User: The target is a nucleoside phosphorylase domain-containing protein from an unclassified Nitratiruptor, possibly just one domain of it. The binder is a 67-residue minibinder.

Target sequence: MLIIAATYTEIAPLIERLNMQMIENKPFLLFANEKDRIVISGIGKIKAAAALSYALSQKREHIYNFGYAGGEHVGGMYTIHKVVDKESEKVFHIDTLPKLPRTSCTTFSKPVTTKQKTLVDMEASAIVETARLFKTPVYVIKLVSDKFEPQTLQRKSLLTTNQIDQLLSLLSLQS

Starting binder: MSEKAKKRARELALKMLAMANSTEPPTEEDVEIGKEIAQFMLDNGADEFFKIAKELYEELKREYKKQ

Here is the predicted structure of the unmutated complex.
Amino acid sequence: MLIIAATYTEIAPLIERLNMQMIENKPFLLFANEKDRIVISGIGKIKAAAALSYALSQKREHIYNFGYAGGEHVGGMYTIHKVVDKESEKVFHIDTLPKLPRTSCTTFSKPVTTKQKTLVDMEASAIVETARLFKTPVYVIKLVSDKFEPQTLQRKSLLTTNQIDQLLSLLSLQS
Amino acid sequence: MSEKAKKRARELALKMLAMANSTEPPTEEDVEIGKEIAQFMLDNGADEFFKIAKELYEELKREYKKQ
Repeated sequence: MLIIAATYTEIAPLIERLNMQMIENKPFLLFANEKDRIVISGIGKIKAAAALSYALSQKREHIYNFGYAGGEHVGGMYTIHKVVDKESEKVFHIDTLPKLPRTSCTTFSKPVTTKQKTLVDMEASAIVETARLFKTPVYVIKLVSDKFEPQTLQRKSLLTTNQIDQLLSLLSLQS
Repeated sequence: MSEKAKKRARELALKMLAMANSTEPPTEEDVEIGKEIAQFMLDNGADEFFKIAKELYEELKREYKKQ
């Protein structure tokens, strides 16, 4: 499988638990072990689409986008069934993972500092659209990191041990 | 964006479709195409590439229906 995250901080606990090694550092950070890869894209739709296109050209794999989102229930982890690109108004309905609550996500080009009706992020719509062009299955998992206050994010992972275990369980069932 | 850049982006989108439909392992050329797609997106925006790729796929779809 291929996991894509915008920042190292968001996914660092998974890199450690999967015993991954950095195998490339440009144009994007790429981590791997014997089974799986994690690509770190940088923040935003453009970098996410570029990093994913690069990683898929090396090997097509089922795609798991993991990252932070703004939302009402800080600490909640969700599987996304509907992604909306705010700028283009495109709507993507995607498959979901079992045993996680389902919700919708709206992707913006800039950090969102006002309350929204859905989760908000900066990558998911571009990741889904890129995956669709490569005809590759894609899932989106978001951890609510802030109550629409992205400026309060800390430089450490917000994943709990239970959430890391839950992610590993879900990802192993899909392989 | 220049007409030359648009023409190259269409070529890249066609090669991406070939990669997406292939059952063969990726080649070194496929990886270089992936790097070019990534660079195009970084230079011009991902939405520009999506637009060009969508236009190409619709054109090919029309051509297939004529067969």

Where does it sit?

Model: Mainly against the target's helical residues from K45 to Q58 and from A126 to F134, with loop residues R60 and K135 alongside. All structures and statements about binding here come from computation, not experiment. Each variant is compared with the incumbent, the best design so far.

User: What does Y57W do?

Model: The binder's Y57, in helix 3, rests against the target's L133. With tryptophan there, the design ranks far worse. W57 finds no lasting contact, perhaps because its larger ring is hard to accommodate.

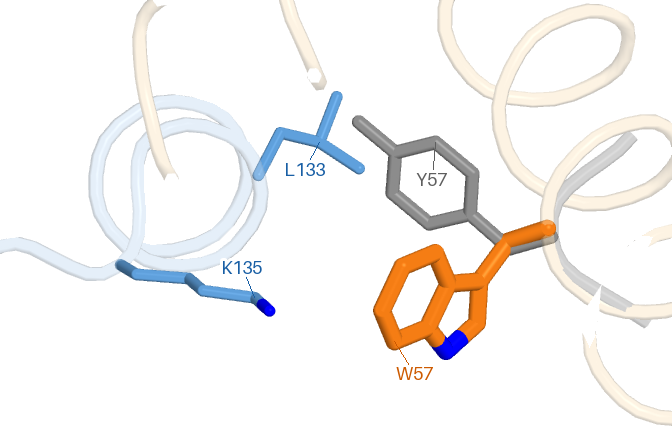
Y57W near the target's L133 and K135, with the old side chain gray, the new one orange and target residues blue. Dashes in these pictures mark polar contacts in a single prediction; the text goes by what most predictions agree on, which may be fewer bonds.

User: And Y57K?

Model: This replaces the same tyrosine beside L133. The modelled interface improves, making this the incumbent. K57 has no lasting contact either, and the binder's A20 loses touch with the target's K135, so contacts don't explain the gain. A flexible, charged side chain may suit this position better than a ring.

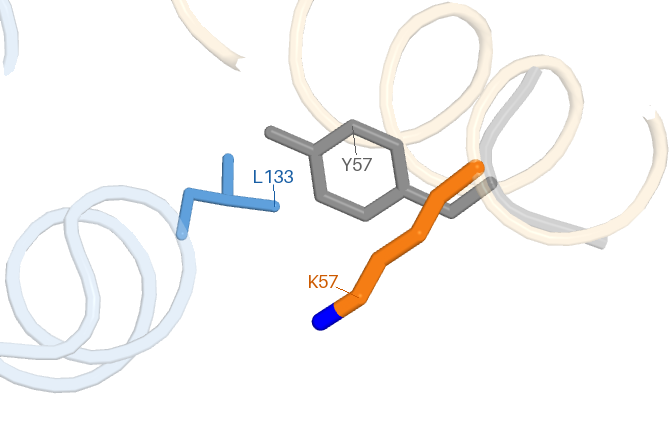
Y57K beside the target's L133.

User: What about V31A+A46E+F50M?

Model: V31, in helix 2, touches the target's Q58. In helix 3, A46 grazes the target's K45, I46 and A49, while F50 lies against its A126, E129, T130 and L133. The ranking is essentially unchanged, so the incumbent stays. A31 still reaches Q58, E46 sits more firmly against its neighbors, and M50 loses A126. Gains and losses may cancel.

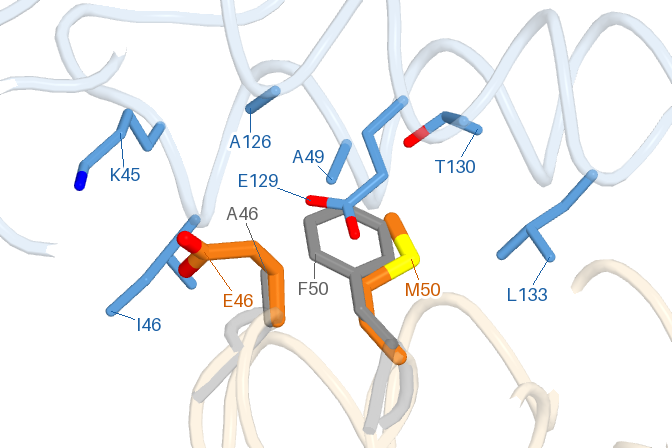
F50M and A46E among the target's K45, I46, A49, A126, E129, T130 and L133.

User: How does A38L fare?

Model: A38, in helix 2, faces the target's A50. The variant is expected to be a much weaker binder, and it has no reliably modelled position on the target. Two facing alanines let helices approach closely, so leucine probably lacks room.

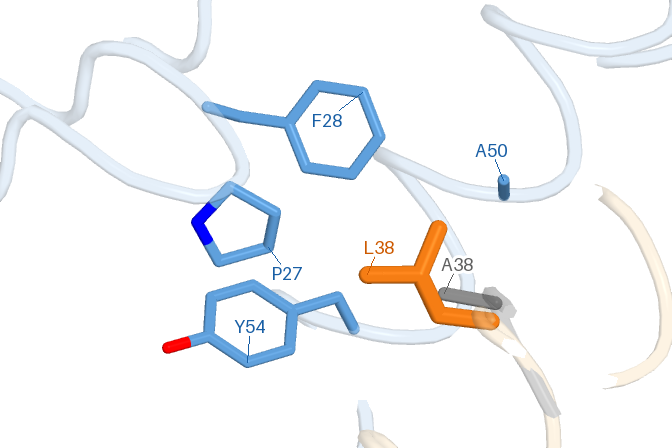
A38L with the target's P27, F28, A50 and Y54.

User: And A38S+L42Q?

Model: Both residues touch the target's A50, and L42, also in helix 2, reaches its K47. The modelled interaction gets much weaker. S38 hydrogen-bonds to the backbone of A50, while Q42 keeps A50 but loses K47. Burying polar groups may cost more than that bond repays, though neither edit is isolated.

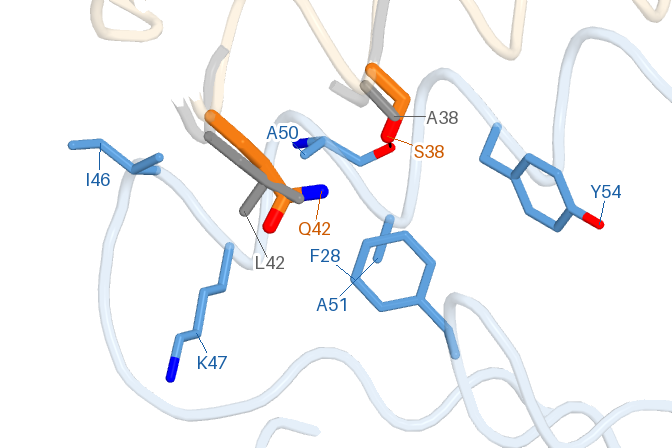
A38S and L42Q near the target's F28, I46, K47, A50, A51 and Y54.

User: What happens with L42I+F50V?

Model: L42 leans on the target's K47 and A50, and F50 spans the patch from A126 to L133. The modelled interface deteriorates sharply. I42 only brushes F28, I46 and A50, and V50 retains just E129 and L133. The binder's K54 gains a salt bridge to the target's E129 but also nears its like-charged K90. Both new side chains branch close to the backbone and probably fill the space less well.

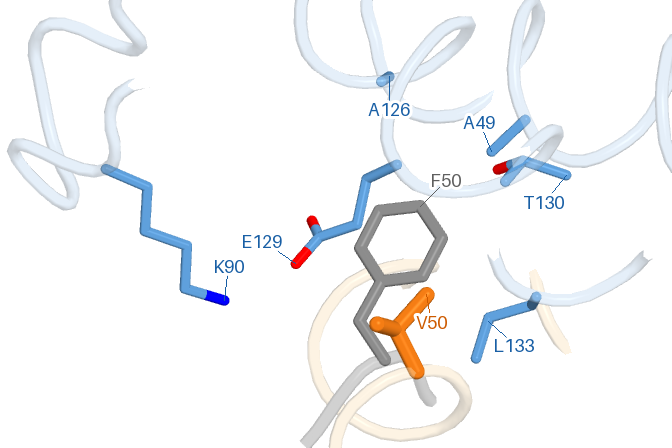
F50V with the target's A49, K90, A126, E129, T130 and L133.

User: What about A20G+M41L?

Model: A20, in helix 1, touches the target's F134 and makes a backbone hydrogen bond to R60. M41, in helix 2, covers the target's A49 and A50. The pair is predicted to boost binding and is carried forward.

G20 keeps only the R60 bond, and L41 covers the same alanines. Elsewhere, the binder's M19 gains the target's F134, D47 moves away from its like-charged E129, and F50 loses T130. Glycine may allow a closer approach, or leucine may fit more snugly, but the credit cannot be divided.

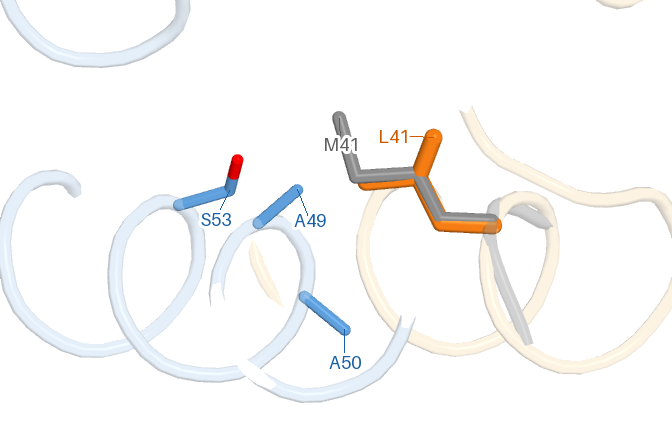
M41L beside the target's A49, A50 and S53.

User: And G20Y?

Model: G20 meets the target's R60 through its backbone. Tyrosine here ranks far worse, with no dependable binding arrangement. Alanine and glycine both fit, which suggests too little space for a ring.

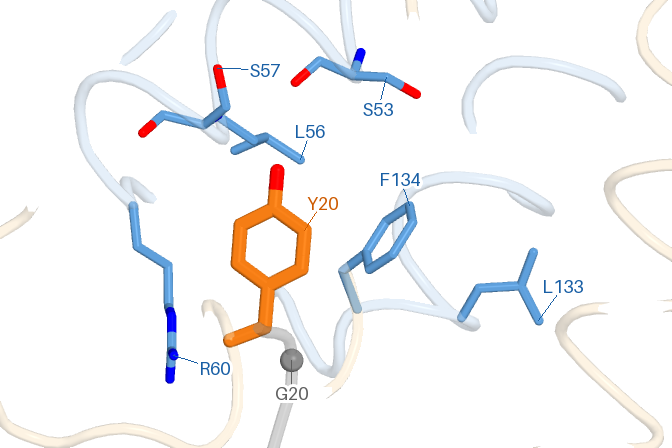
G20Y among the target's S53, L56, S57, R60, L133 and F134.

User: How about L17R+G34Y+K35F?

Model: L17, in helix 1, grazes the target's L133. In helix 2, G34 skims its S53, Y54 and S57, and K35 lies along Y54. The variant is predicted to diminish binding greatly, and its placement is uncertain. Tyrosine crowding the target helix is a plausible cause, but either other edit could contribute.

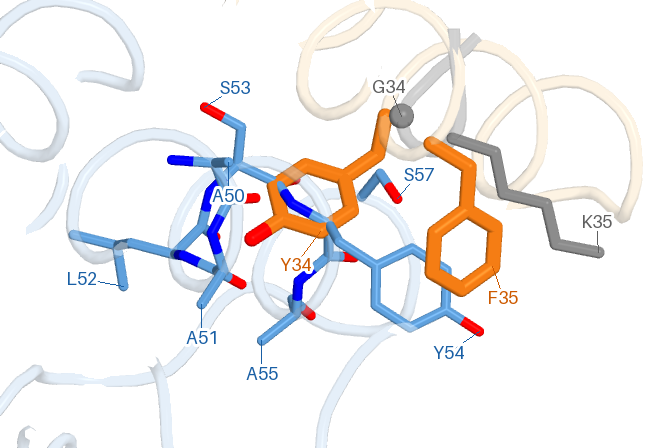
G34Y and K35F, laid onto the earlier design's pose, with the target's A50 through A55 and S57.

User: What does M19N+E24L do?

Model: M19, in helix 1, touches the target's S57 and F134 and makes a backbone hydrogen bond to R60. E24, in a loop, has no persistent partner. The modelled interaction gets far weaker, leaving no trustworthy pose. Short, polar asparagine probably cannot replace methionine's nonpolar contacts, although E24L may share the blame.

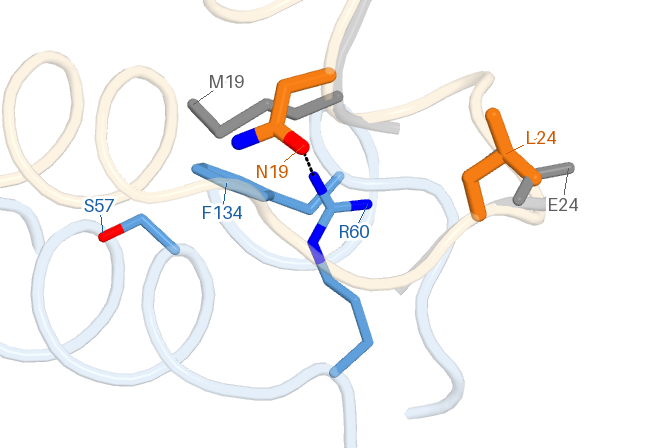
M19N and E24L with the target's S57, R60 and F134.

User: And V31A+A46V+K54V?

Model: V31 touches the target's Q58, A46 now rests on its I46, and K54, in helix 3, has no regular contact. This variant is expected to be a stronger binder and becomes the incumbent.

A31 keeps Q58 and adds a backbone-to-backbone hydrogen bond with S57. V46 stays on I46, and V54 lightly touches E129 and L133. The binder's loop residue P26 gains the target's S57 and K59. Meanwhile, G20 and S22 lose their bonds to the target's R60, and D47 loses its salt bridge to K45. Closer nonpolar fit may outweigh those losses. V31A also appears in the variant that ranks about level, so it cannot take the credit alone.

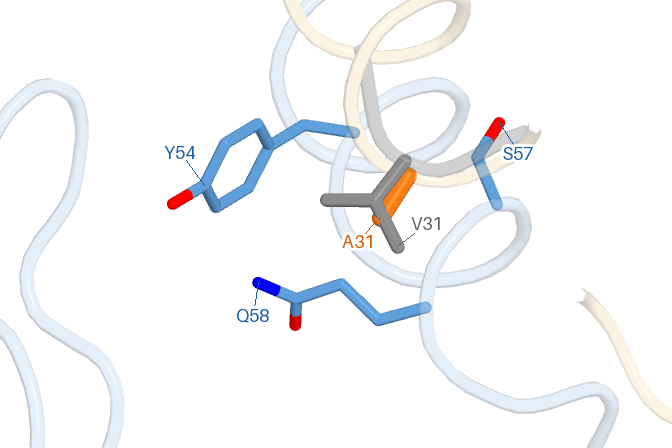
V31A beside the target's Y54, S57 and Q58.

User: What about L42F+F50G?

Model: L42 contacts the target's K47 and A50, and F50 now covers its A126, E129 and L133. The modelled interface deteriorates severely, and the binder cannot be placed with confidence. Glycine likely leaves a gap, while phenylalanine may crowd position 42.

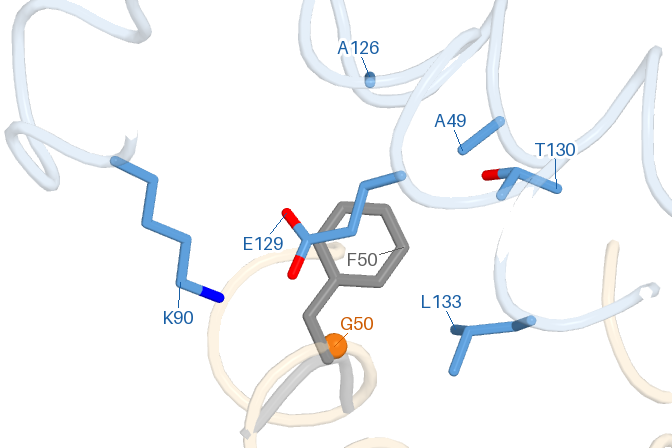
F50G, laid onto the earlier design's pose, with the target's A49, K90, A126, E129, T130 and L133.

User: How does G34L+L41V+F50H fare?

Model: G34 skims the target's S53, Y54 and S57, L41 covers its A49 and A50, and F50 holds the patch around L133. The result ranks far worse, without a credible pose. Added bulk at 34, shorter reach at 41 or a more polar ring at 50 could each be responsible.

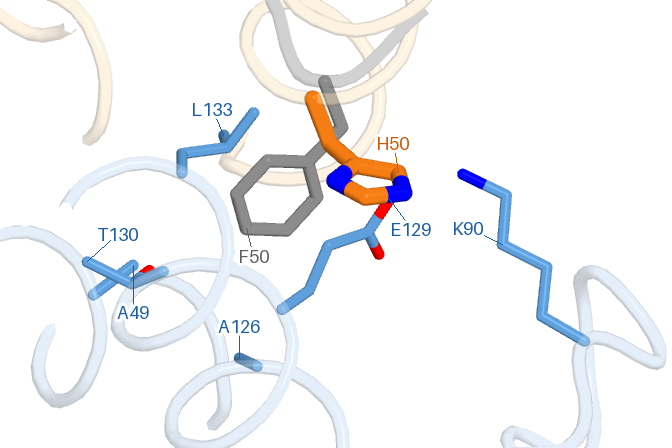
F50H, laid onto the earlier design's pose, with the target's A49, K90, A126, E129, T130 and L133.

User: And K35Q+L42N?

Model: K35 lies along the target's Y54, and L42 against its K47 and A50. The pair is predicted to diminish binding sharply, with no reliable placement. Both edits probably remove useful hydrocarbon surface. Every variant replacing L42 ranks far worse, though always with another edit present.

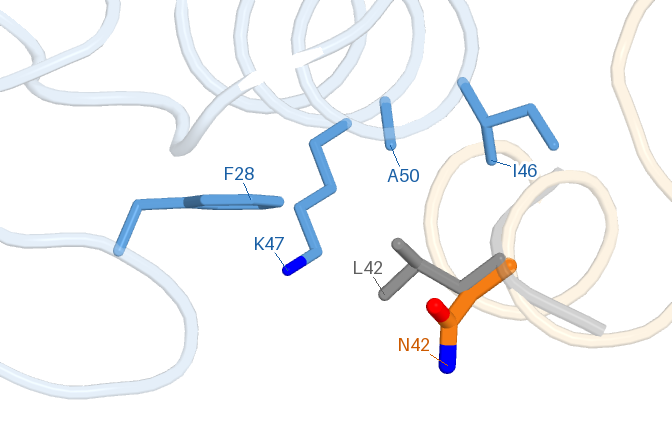
L42N, laid onto the earlier design's pose, with the target's F28, I46, K47 and A50.

User: What happens with M16V?

Model: M16, in helix 1, lies against the target's L133 and F134. With valine, the modelled interaction gets much weaker. V16 still touches both, but neighboring contacts rearrange. The binder's M19 loses the target's S57 and R60, and N21 loses its bond to K135. New backbone bonds link L17 and M19 to K135, and G20 to R60. The shorter side chain may shift helix 1 into a poorer fit.

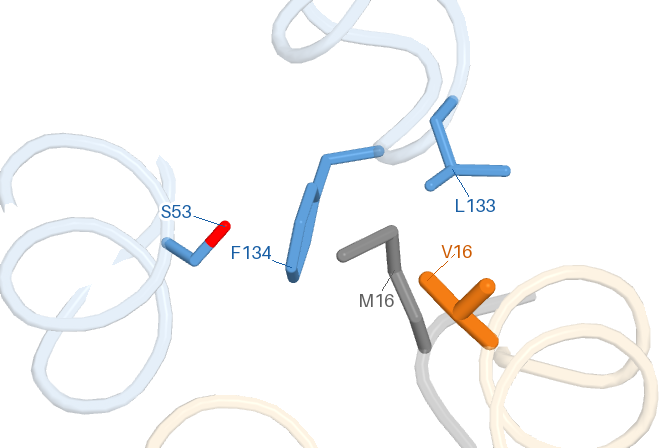
M16V with the target's S53, L133 and F134.

User: Which design is best overall?

Model: The one carrying A20G+V31A+M41L+A46V+K54V+Y57K. It ranks far better than the start, and its interface is predicted with confidence.

Final binder: MSEKAKKRARELALKMLAMGNSTEPPTEEDAEIGKEIAQFLLDNGVDEFFKIAVELKEELKREYKKQ

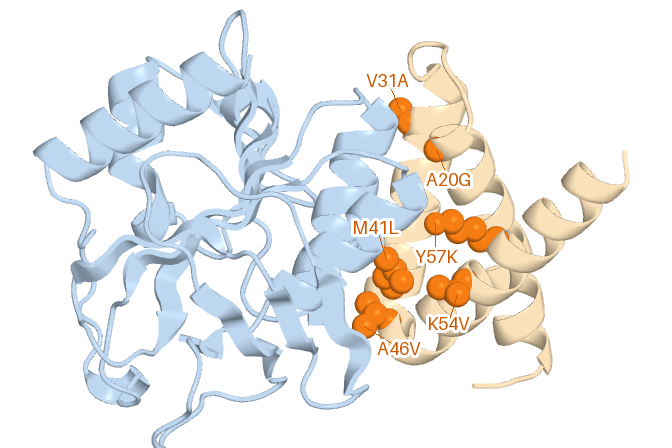
The final complex, with the target pale blue, the binder pale orange and side chains that differ from the start as orange spheres.

User: So what does this target want from a binder?

Model: The predictions favor sizeable nonpolar side chains on two patches. Around the target's L133 and F134, these are the binder's M16, M19 and F50, supported by A53, although methionine at 50 appears tolerable. Around the target's I46, K47, A49 and A50, they are L41, L42 and V46.

Small residues are favored where the chains come close: A38, G20, and probably G34 and A31. Toward the edges, the binder's K35 lies along the target's Y54, P26 covers S57 through K59, and N21 hydrogen-bonds to K135. At binder position 57, lysine is preferred to tyrosine or tryptophan.

The predictions argue against bulk at binder positions 20, 38 and probably 34, and against valine at 16. Less certainly, since those edits come in combinations, they disfavor shorter or more polar replacements at 19, 42 and 50. An added hydrogen bond or salt bridge does not appear to make up for lost nonpolar fit.